Tuning a minibinder against a ribosome hibernation promoting factor

The target is the ribosome hibernation promoting factor of a candidate division Zixibacteria bacterium.

Target sequence: MELRITGRRLDLTPEIKDYAETAVAGLDRFFDKIIDTHLILEVEKHRMRAELSVSVHGQQLIAHAETDDLYISIDDVVDKMQRQLKKYNAKMKDYRGMTDEEKKNLAMKLTEEIRENQDQL

Starting binder sequence: SEREAVERRARRNVRRAKRRIADPKTDAFARVFLENLVEGLEEVLAGRVKASVAGLRQLAYSLEVVEQSTDPGRVQFYALRGLMVYFRAARQ

Folding the sequences together gives this model.
Amino acid sequence: MELRITGRRLDLTPEIKDYAETAVAGLDRFFDKIIDTHLILEVEKHRMRAELSVSVHGQQLIAHAETDDLYISIDDVVDKMQRQLKKYNAKMKDYRGMTDEEKKNLAMKLTEEIRENQDQL
Amino acid sequence: SEREAVERRARRNVRRAKRRIADPKTDAFARVFLENLVEGLEEVLAGRVKASVAGLRQLAYSLEVVEQSTDPGRVQFYALRGLMVYFRAARQ
Repeated sequence: MELRITGRRLDLTPEIKDYAETAVAGLDRFFDKIIDTHLILEVEKHRMRAELSVSVHGQQLIAHAETDDLYISIDDVVDKMQRQLKKYNAKMKDYRGMTDEEKKNLAMKLTEEIRENQDQL
Repeated sequence: SEREAVERRARRNVRRAKRRIADPKTDAFARVFLENLVEGLEEVLAGRVKASVAGLRQLAYSLEVVEQSTDPGRVQFYALRGLMVYFRAARQ
């Protein structure tokens, strides 16, 4: 997955870039056909707009969010995109057939994988 | 200050998450993530792990979504994002 971040009327500080990269990270854990990801951040007075586009199968998915807080707008737009992507055969196994012990083991395994590989998101 | 406001929100989220952890009806998948996120956020709030204000916001938001959601895909996505933020901070 390739991510581009564009700032319009906004200087992309390292803090903003890291927040956005972290927020978008892991979308491909739920969908294995993501080609491109583009986040556009725009500021106009007190309006902080985030637009996220994701290219899949030659199709483009687009989500928008606008609030008075840039970080909230980033979180909102990623949440909207995550919901759209779920209909494209999410990578997560059908969890409803799992016992409580299997669910625990999966969550523990995923946690340890993140602990060991902090730079993979 | 901005940091104090974020810390206040984070402490509220920890209290809510602990109630979910204590509830025997809470899903086993979500419970593991709630436990790990609470542990990490408490380390940051205590000052034992140093995180930026932005990192603290992300960790607090991740815990909030995991605590409120019944969808396992959302739970996994936000929990792993929050845990990645914490583990990066803990390594510094």

Every structure and outcome here is computed rather than measured, and real binding may differ.

1. Given F33S/F77N, the mutant is expected to bind less well than the running best, for now the starting design. The binder's F33, in helix 2, rests against the target's A107 and L110, while serine finds no lasting partner. Its F77, in helix 4, lies among the target's G26, L27, V78 and Q82, but asparagine meets Q59 instead as the binder shifts position. Trading large nonpolar rings for small polar groups probably costs buried surface, though the two swaps can't be judged separately.

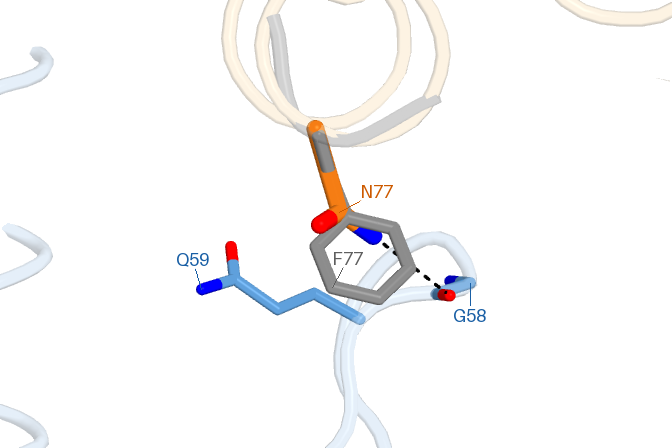
F77N near the target's G58 and Q59, with the old binder laid onto the new pose; in close-ups the old side chain is gray, the new one orange and target residues blue. Dashes in these pictures mark polar contacts in a single prediction; the text goes by what most predictions agree on, which may be fewer bonds.

2. Under N36D/Y78I/L83I, predicted binding is far worse, and the mutant can't be placed on the target reliably. In the running best, the binder's N36 grazes the target's T111, its L83 leans on that same threonine, and its Y78 hydrogen bonds to the target's D79. Isoleucine cannot make that bond, and it branches closer to the backbone than leucine does. Either could matter, as could the new charge at position 36.

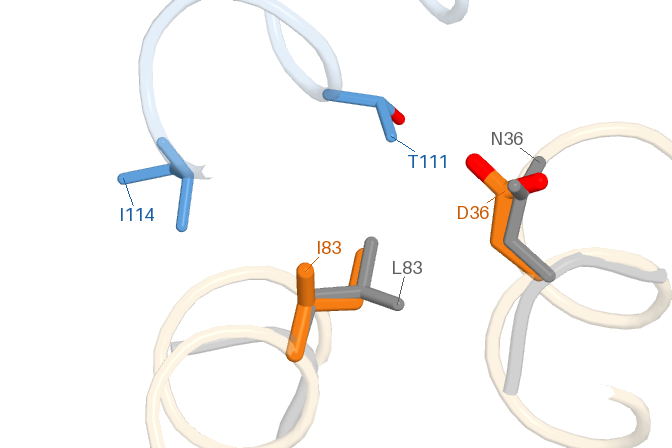
N36D and L83I by the target's T111 and I114, with the mutant laid onto the earlier design's pose.

3. The A28P/Q76M mutant shows better predicted binding and becomes the running best. Proline, at the start of the binder's helix 2 where it is usually well tolerated, keeps alanine's contact with the target's D100. In helix 4, glutamine reached only the target's L110, while methionine also reaches F30 and M92. A flexible, nonpolar chain suits those greasy neighbors and plausibly explains the gain, although the proline may contribute.

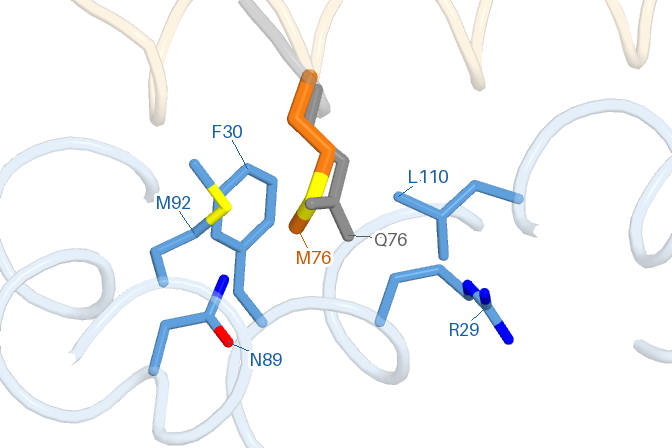
Q76M among the target's R29, F30, N89, M92 and L110.

4. In the R19E/Q58L/G73D mutant, predicted recognition of the target is better, and all three swaps carry forward. In the binder's helix 3, L58 gives up glutamine's hydrogen bond to the backbone of the target's Y19 but lies against Y19, T22 and now A23. In helix 4, where glycine only skimmed the surface, D73 contacts the target's K86 and M92 and hydrogen bonds to N89. Binder position 19 has no lasting target contact before or after. Elsewhere, the binder's F77 and L80 pick up the target's F31 and F30, respectively, and its D27 loses a salt bridge to K103. Fuller packing and an acid beside a lysine may both help.

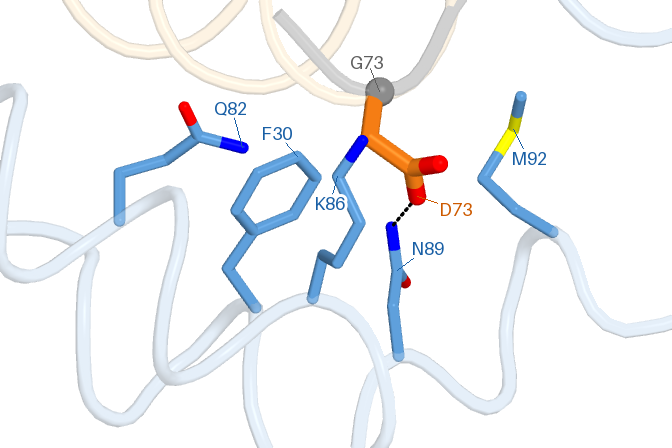
G73D with the target's F30, Q82, K86, N89 and M92.

5. Given D27Y/M76I, the mutant is expected to fall far short of the running best, and no dependable bound structure emerges. The binder's loop residue D27 had been hydrogen bonding to the target's Y95, and its M76 had settled among the target's N89, K91, M92 and L110. Tyrosine is much bulkier than aspartate, and isoleucine is shorter and stiffer than methionine, so either could spoil the fit in this region.

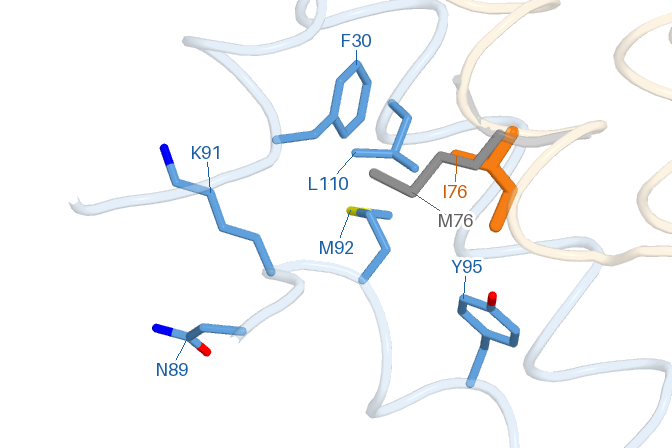
M76I with the target's F30, N89, K91, M92, Y95 and L110.

6. Under Y61F/M76L, binding is predicted to be worse. Phenylalanine at binder position 61, in helix 3, still sits against the target's D75. The binder's L76 keeps the target's M92 and L110 and touches F30, but lets go of N89 and K91. Nearby, the binder's F77 and L80 lose their new contacts with the target's F31 and F30. Methionine's long, unbranched shape may suit this spot better than leucine's, though the missing tyrosine hydroxyl could also count.

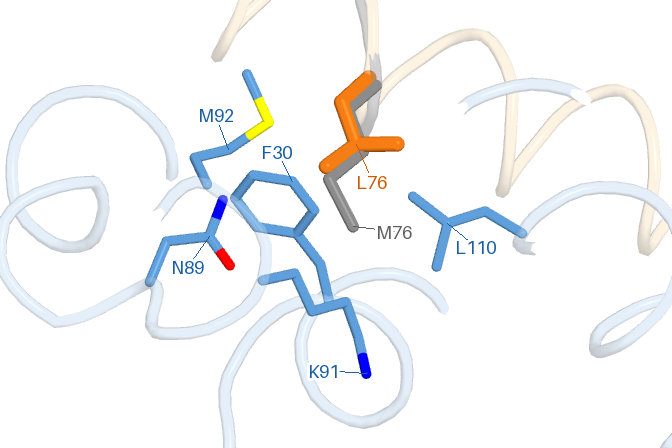
M76L with the target's F30, N89, K91, M92 and L110.

7. The E2Q/D27M mutant shows far poorer predicted binding. Glutamine in the binder's helix 1 removes a like-charge pairing with the target's E15, which ought to be harmless or helpful. Methionine at binder position 27, however, loses the hydrogen bond to the target's Y95 and finds no substitute. Just along the binder chain, P28 moves from the target's D100 to K104, and F29 loses the target's M92 and Y95. Together with mutant 5, this suggests that the aspartate helps seat the start of helix 2.

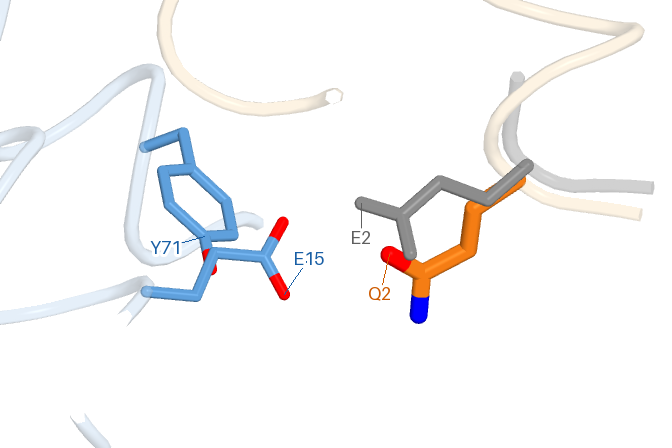
E2Q near the target's E15 and Y71.

8. In the F33V/F87Y mutant, modelled recognition of the target is poorer. In the binder's helix 4, Y87 keeps phenylalanine's contacts with the target's T111, I114 and R115, adds Q118 and hydrogen bonds to R115. But the binder's V33 only brushes the target's A107, and its neighbors F29 and V32 lose the target's M92 and M108, respectively. The smaller side chain probably loosens helix 2, and a new hydrogen bond is no guarantee of a better design.

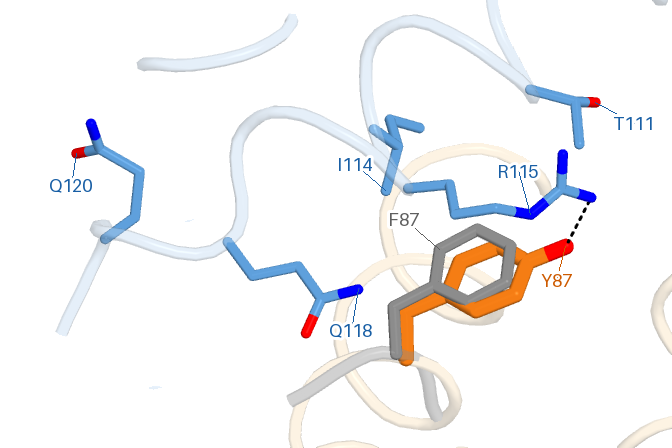
F87Y with the target's T111, I114, R115, Q118 and Q120.

9. Given Y61A/R74E/L80E, the mutant is expected to trail the running best by a wide margin. The binder shifts on the target, and its A61 no longer reaches the target's D75. Reversing the charge at binder position 74 breaks a salt bridge with the target's D79. The binder's E80 keeps the target's I114 but loses F30 and L110, nonpolar partners poorly suited to a carboxylate. Any of the three swaps could be costly.

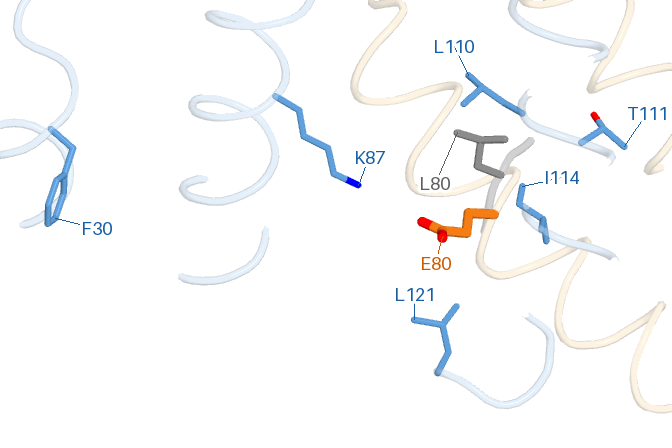
L80E with the target's F30, K87, L110, T111, I114 and L121.

10. Under S62D/V66L, predicted binding is better, making this the new running best. Both positions are in the binder's helix 3, and neither holds a lasting contact with the target before or after, so the contacts don't explain the gain. Leucine favors helices more than valine does, and an effect on the binder's own fold is one possibility.

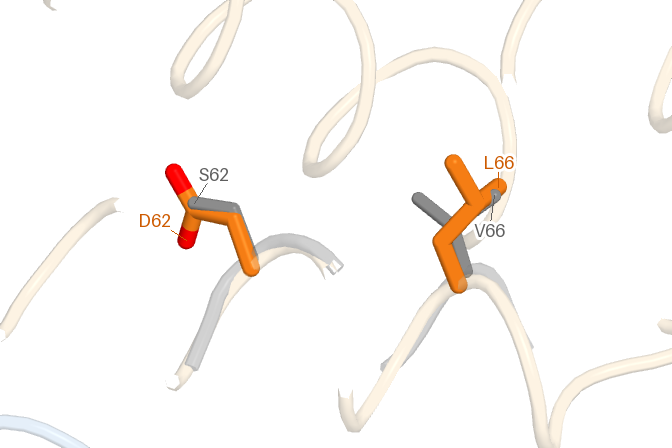
S62D and V66L, with no target residue close enough to be drawn.

11. The R57I/Y61R mutant shows far weaker predicted binding. In the binder's helix 3, R57 lies against the target's Y19 and Y71, while isoleucine keeps only Y19. The binder's new R61 forms a salt bridge with the target's D75, which looks attractive but doesn't rescue the design. Arginine's long chain and flat, charged tip are good partners for aromatic rings, so losing them at position 57 may be the problem, though the ring removed from position 61 could matter too.

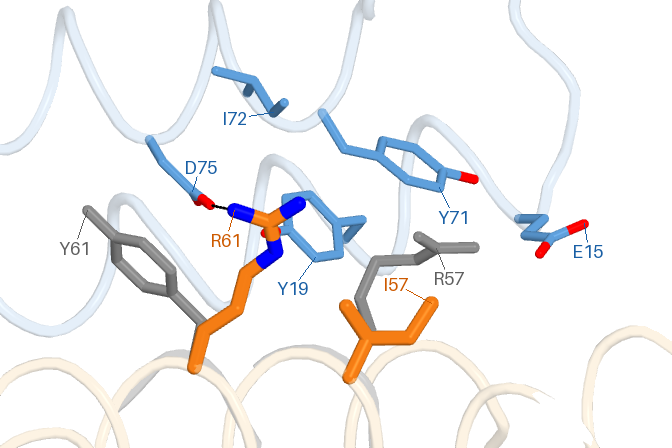
R57I and Y61R with the target's E15, Y19, Y71, I72 and D75.

12. In the K25R/A51L/V85I mutant, predicted recognition of the target is about the same, and the swaps are not kept. Binder positions 25 and 51 sit in loops with no lasting target contact in either form. In helix 4, I85 makes fuller contact with the target's T22 than valine did, and the binder's R91 gains a salt bridge to the target's D119. These additions bring no clear net benefit.

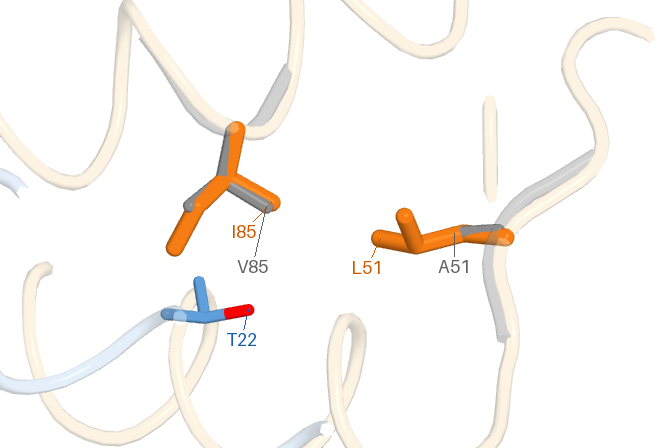
V85I and A51L, shown with the target's T22.

13. Given G40A/R57I, the mutant is expected to bind far less well than the running best. Binder position 40, in helix 2, makes no steady contact with the target as either residue. The binder's I57 loses the target's Y71 and hardly reaches Y19, while its neighbors A54 and L58 lose the target's Y19 and A23, respectively. With the binder's Y61 intact this time, suspicion falls more heavily on R57I.

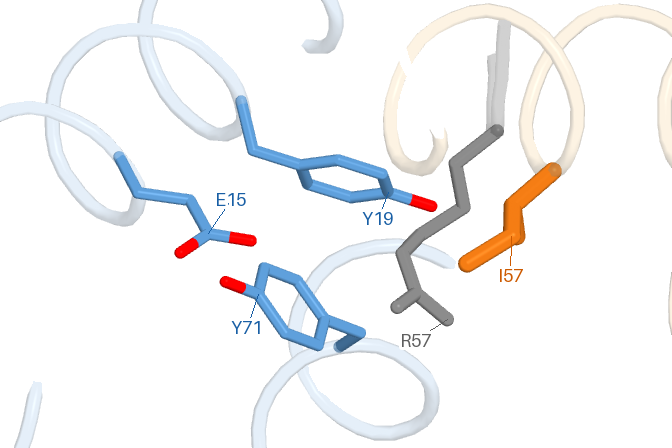
R57I near the target's E15, Y19 and Y71.

14. Under K25R/R57I, computed binding is far worse, and how the mutant would sit on the target is uncertain. The binder's K25 has no lasting target contact, and K25R was part of mutant 12 without apparent harm. The likely cause is therefore the loss of the binder's R57 from the target's Y19 and Y71.

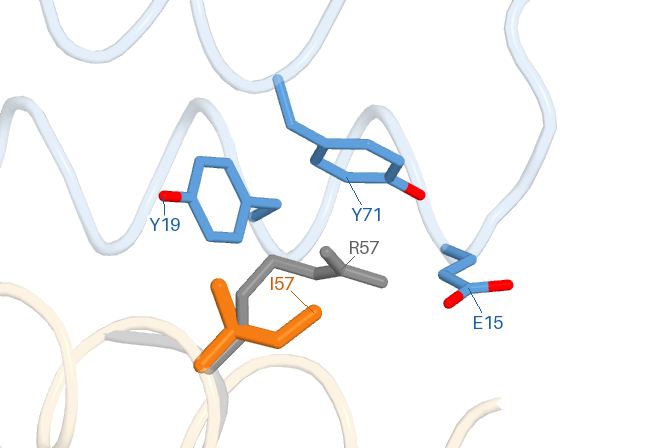
R57I by the target's E15, Y19 and Y71, with the mutant laid onto the earlier design's pose.

15. The E2S/F33Y/L58Q mutant shows far poorer predicted binding, with no trustworthy placement on the target. Serine removes the binder's charge near the target's E15. Tyrosine brings a hydroxyl to where the binder's F33 met the target's nonpolar A107 and L110, and glutamine undoes the leucine that lay across the target's Y19, T22 and A23. Added polarity at those two packing sites is a plausible cause, but no one swap can be singled out.

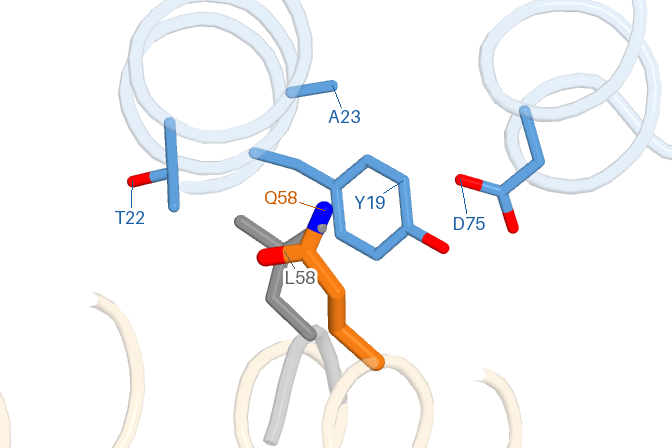
L58Q with the target's Y19, T22, A23 and D75.

16. In the K50R/R57I mutant, recognition of the target is predicted to be far poorer. Binder position 50 is in a loop and has no steady target partner with either residue. As in mutant 13, the binder's I57 loses the target's Y71 and only grazes Y19, and the binder's A54 and L58 lose contacts as well. R57I fares badly with every companion swap tried, which strongly suggests that the arginine anchors this part of helix 3.

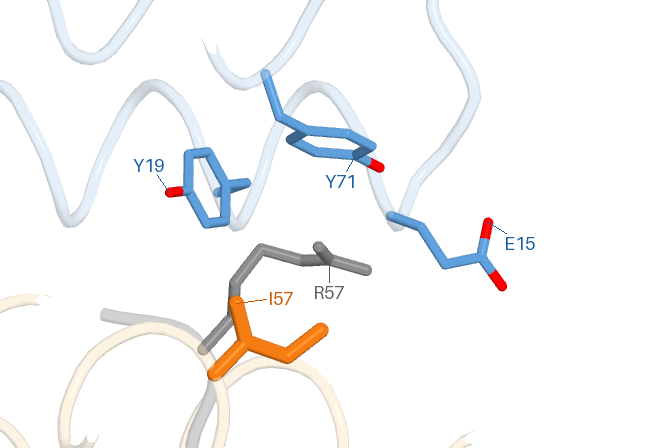
R57I alongside the target's E15, Y19 and Y71.

17. Given F29L/L80V, the mutant is expected to fall well below the running best in binding. In the binder's helix 2, F29 spans the target's M92, Y95, K103, L106, A107 and L110, and leucine loses M92 and L110. The binder's V80 keeps the target's F30 and I114 but also loses L110. The binder's D27 drops its hydrogen bond to the target's Y95, and new polar links elsewhere, including a salt bridge from its D73 to the target's K86, don't compensate. Both swaps stay nonpolar, so size and shape appear to matter around the target's L110.

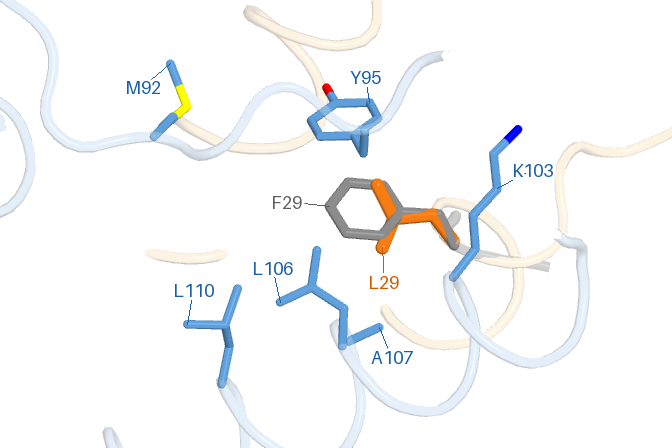
F29L among the target's M92, Y95, K103, L106, A107 and L110.

18. Under F33L/L83V, predicted binding is far worse, and the bound arrangement can't be modelled with confidence. Both swaps shrink binder side chains that face the same target helix, F33 at the target's A107 and L110, and L83 at its T111. They may leave this surface underfilled. Every mutant that alters either position loses ground, though always with other swaps present.

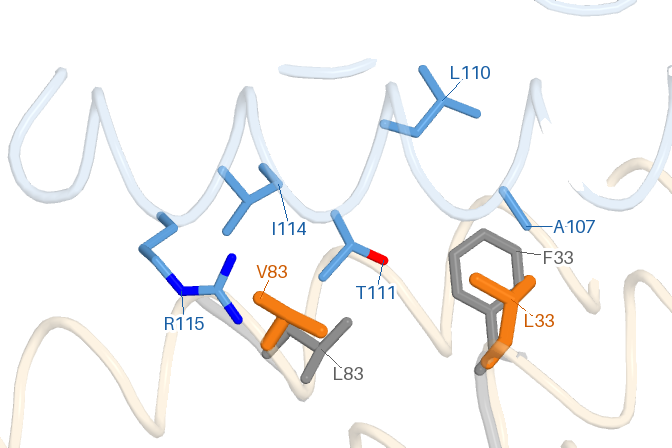
F33L and L83V by the target's A107, L110, T111, I114 and R115, with the mutant laid onto the earlier design's pose.

The overall best is mutant 10, which carries R19E/A28P/Q58L/S62D/V66L/G73D/Q76M. It is predicted to bind far better than the starting design, with a confidently modelled interface.

Final binder sequence: SEREAVERRARRNVRRAKERIADPKTDPFARVFLENLVEGLEEVLAGRVKASVAGLRLLAYDLEVLEQSTDPDRVMFYALRGLMVYFRAARQ

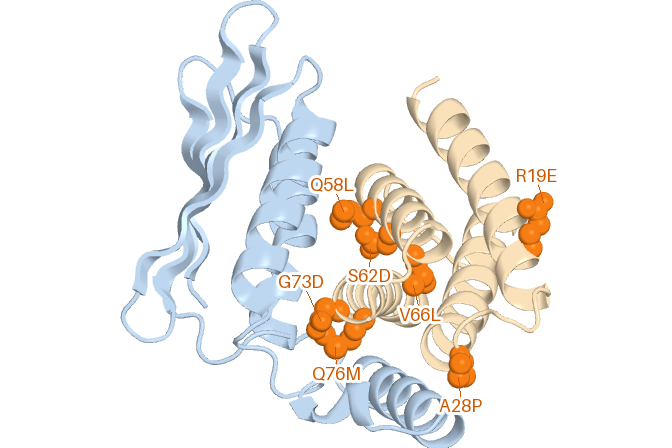
The whole final complex, with the target pale blue, the binder pale orange and the side chains that differ from the start as orange spheres.

So what does this target want? The predictions favor full-sized nonpolar side chains against the target's F30, M92 and the helical face from L106 to I114. On the binder, that means phenylalanine at 29 and 33, methionine at 76 and leucine at 80 and 83. The binder's F77 covers the neighboring patch around the target's L27, F30, F31 and V78. At the target's Y19, the predictions favor leucine at binder position 58 and, most clearly, arginine at 57, which also reaches the target's Y71.

The favored polar pairings are the binder's D27 with the target's Y95, its R74 and Y78 with the target's D79, and its D71 and D73 beside the target's K86. Tyrosine remains the preferred residue at binder position 61, against the target's D75. Swaps away from the interface, such as S62D/V66L, can also improve predicted binding.

Since swaps always came in groups, these preferences are inferences. The predictions argue against shrinking the nonpolar anchors or making them polar, against branched residues at binder positions 57 and 76, and against replacing the binder's D27 with something large and uncharged. They also suggest that an extra hydrogen bond or salt bridge seldom pays for lost packing.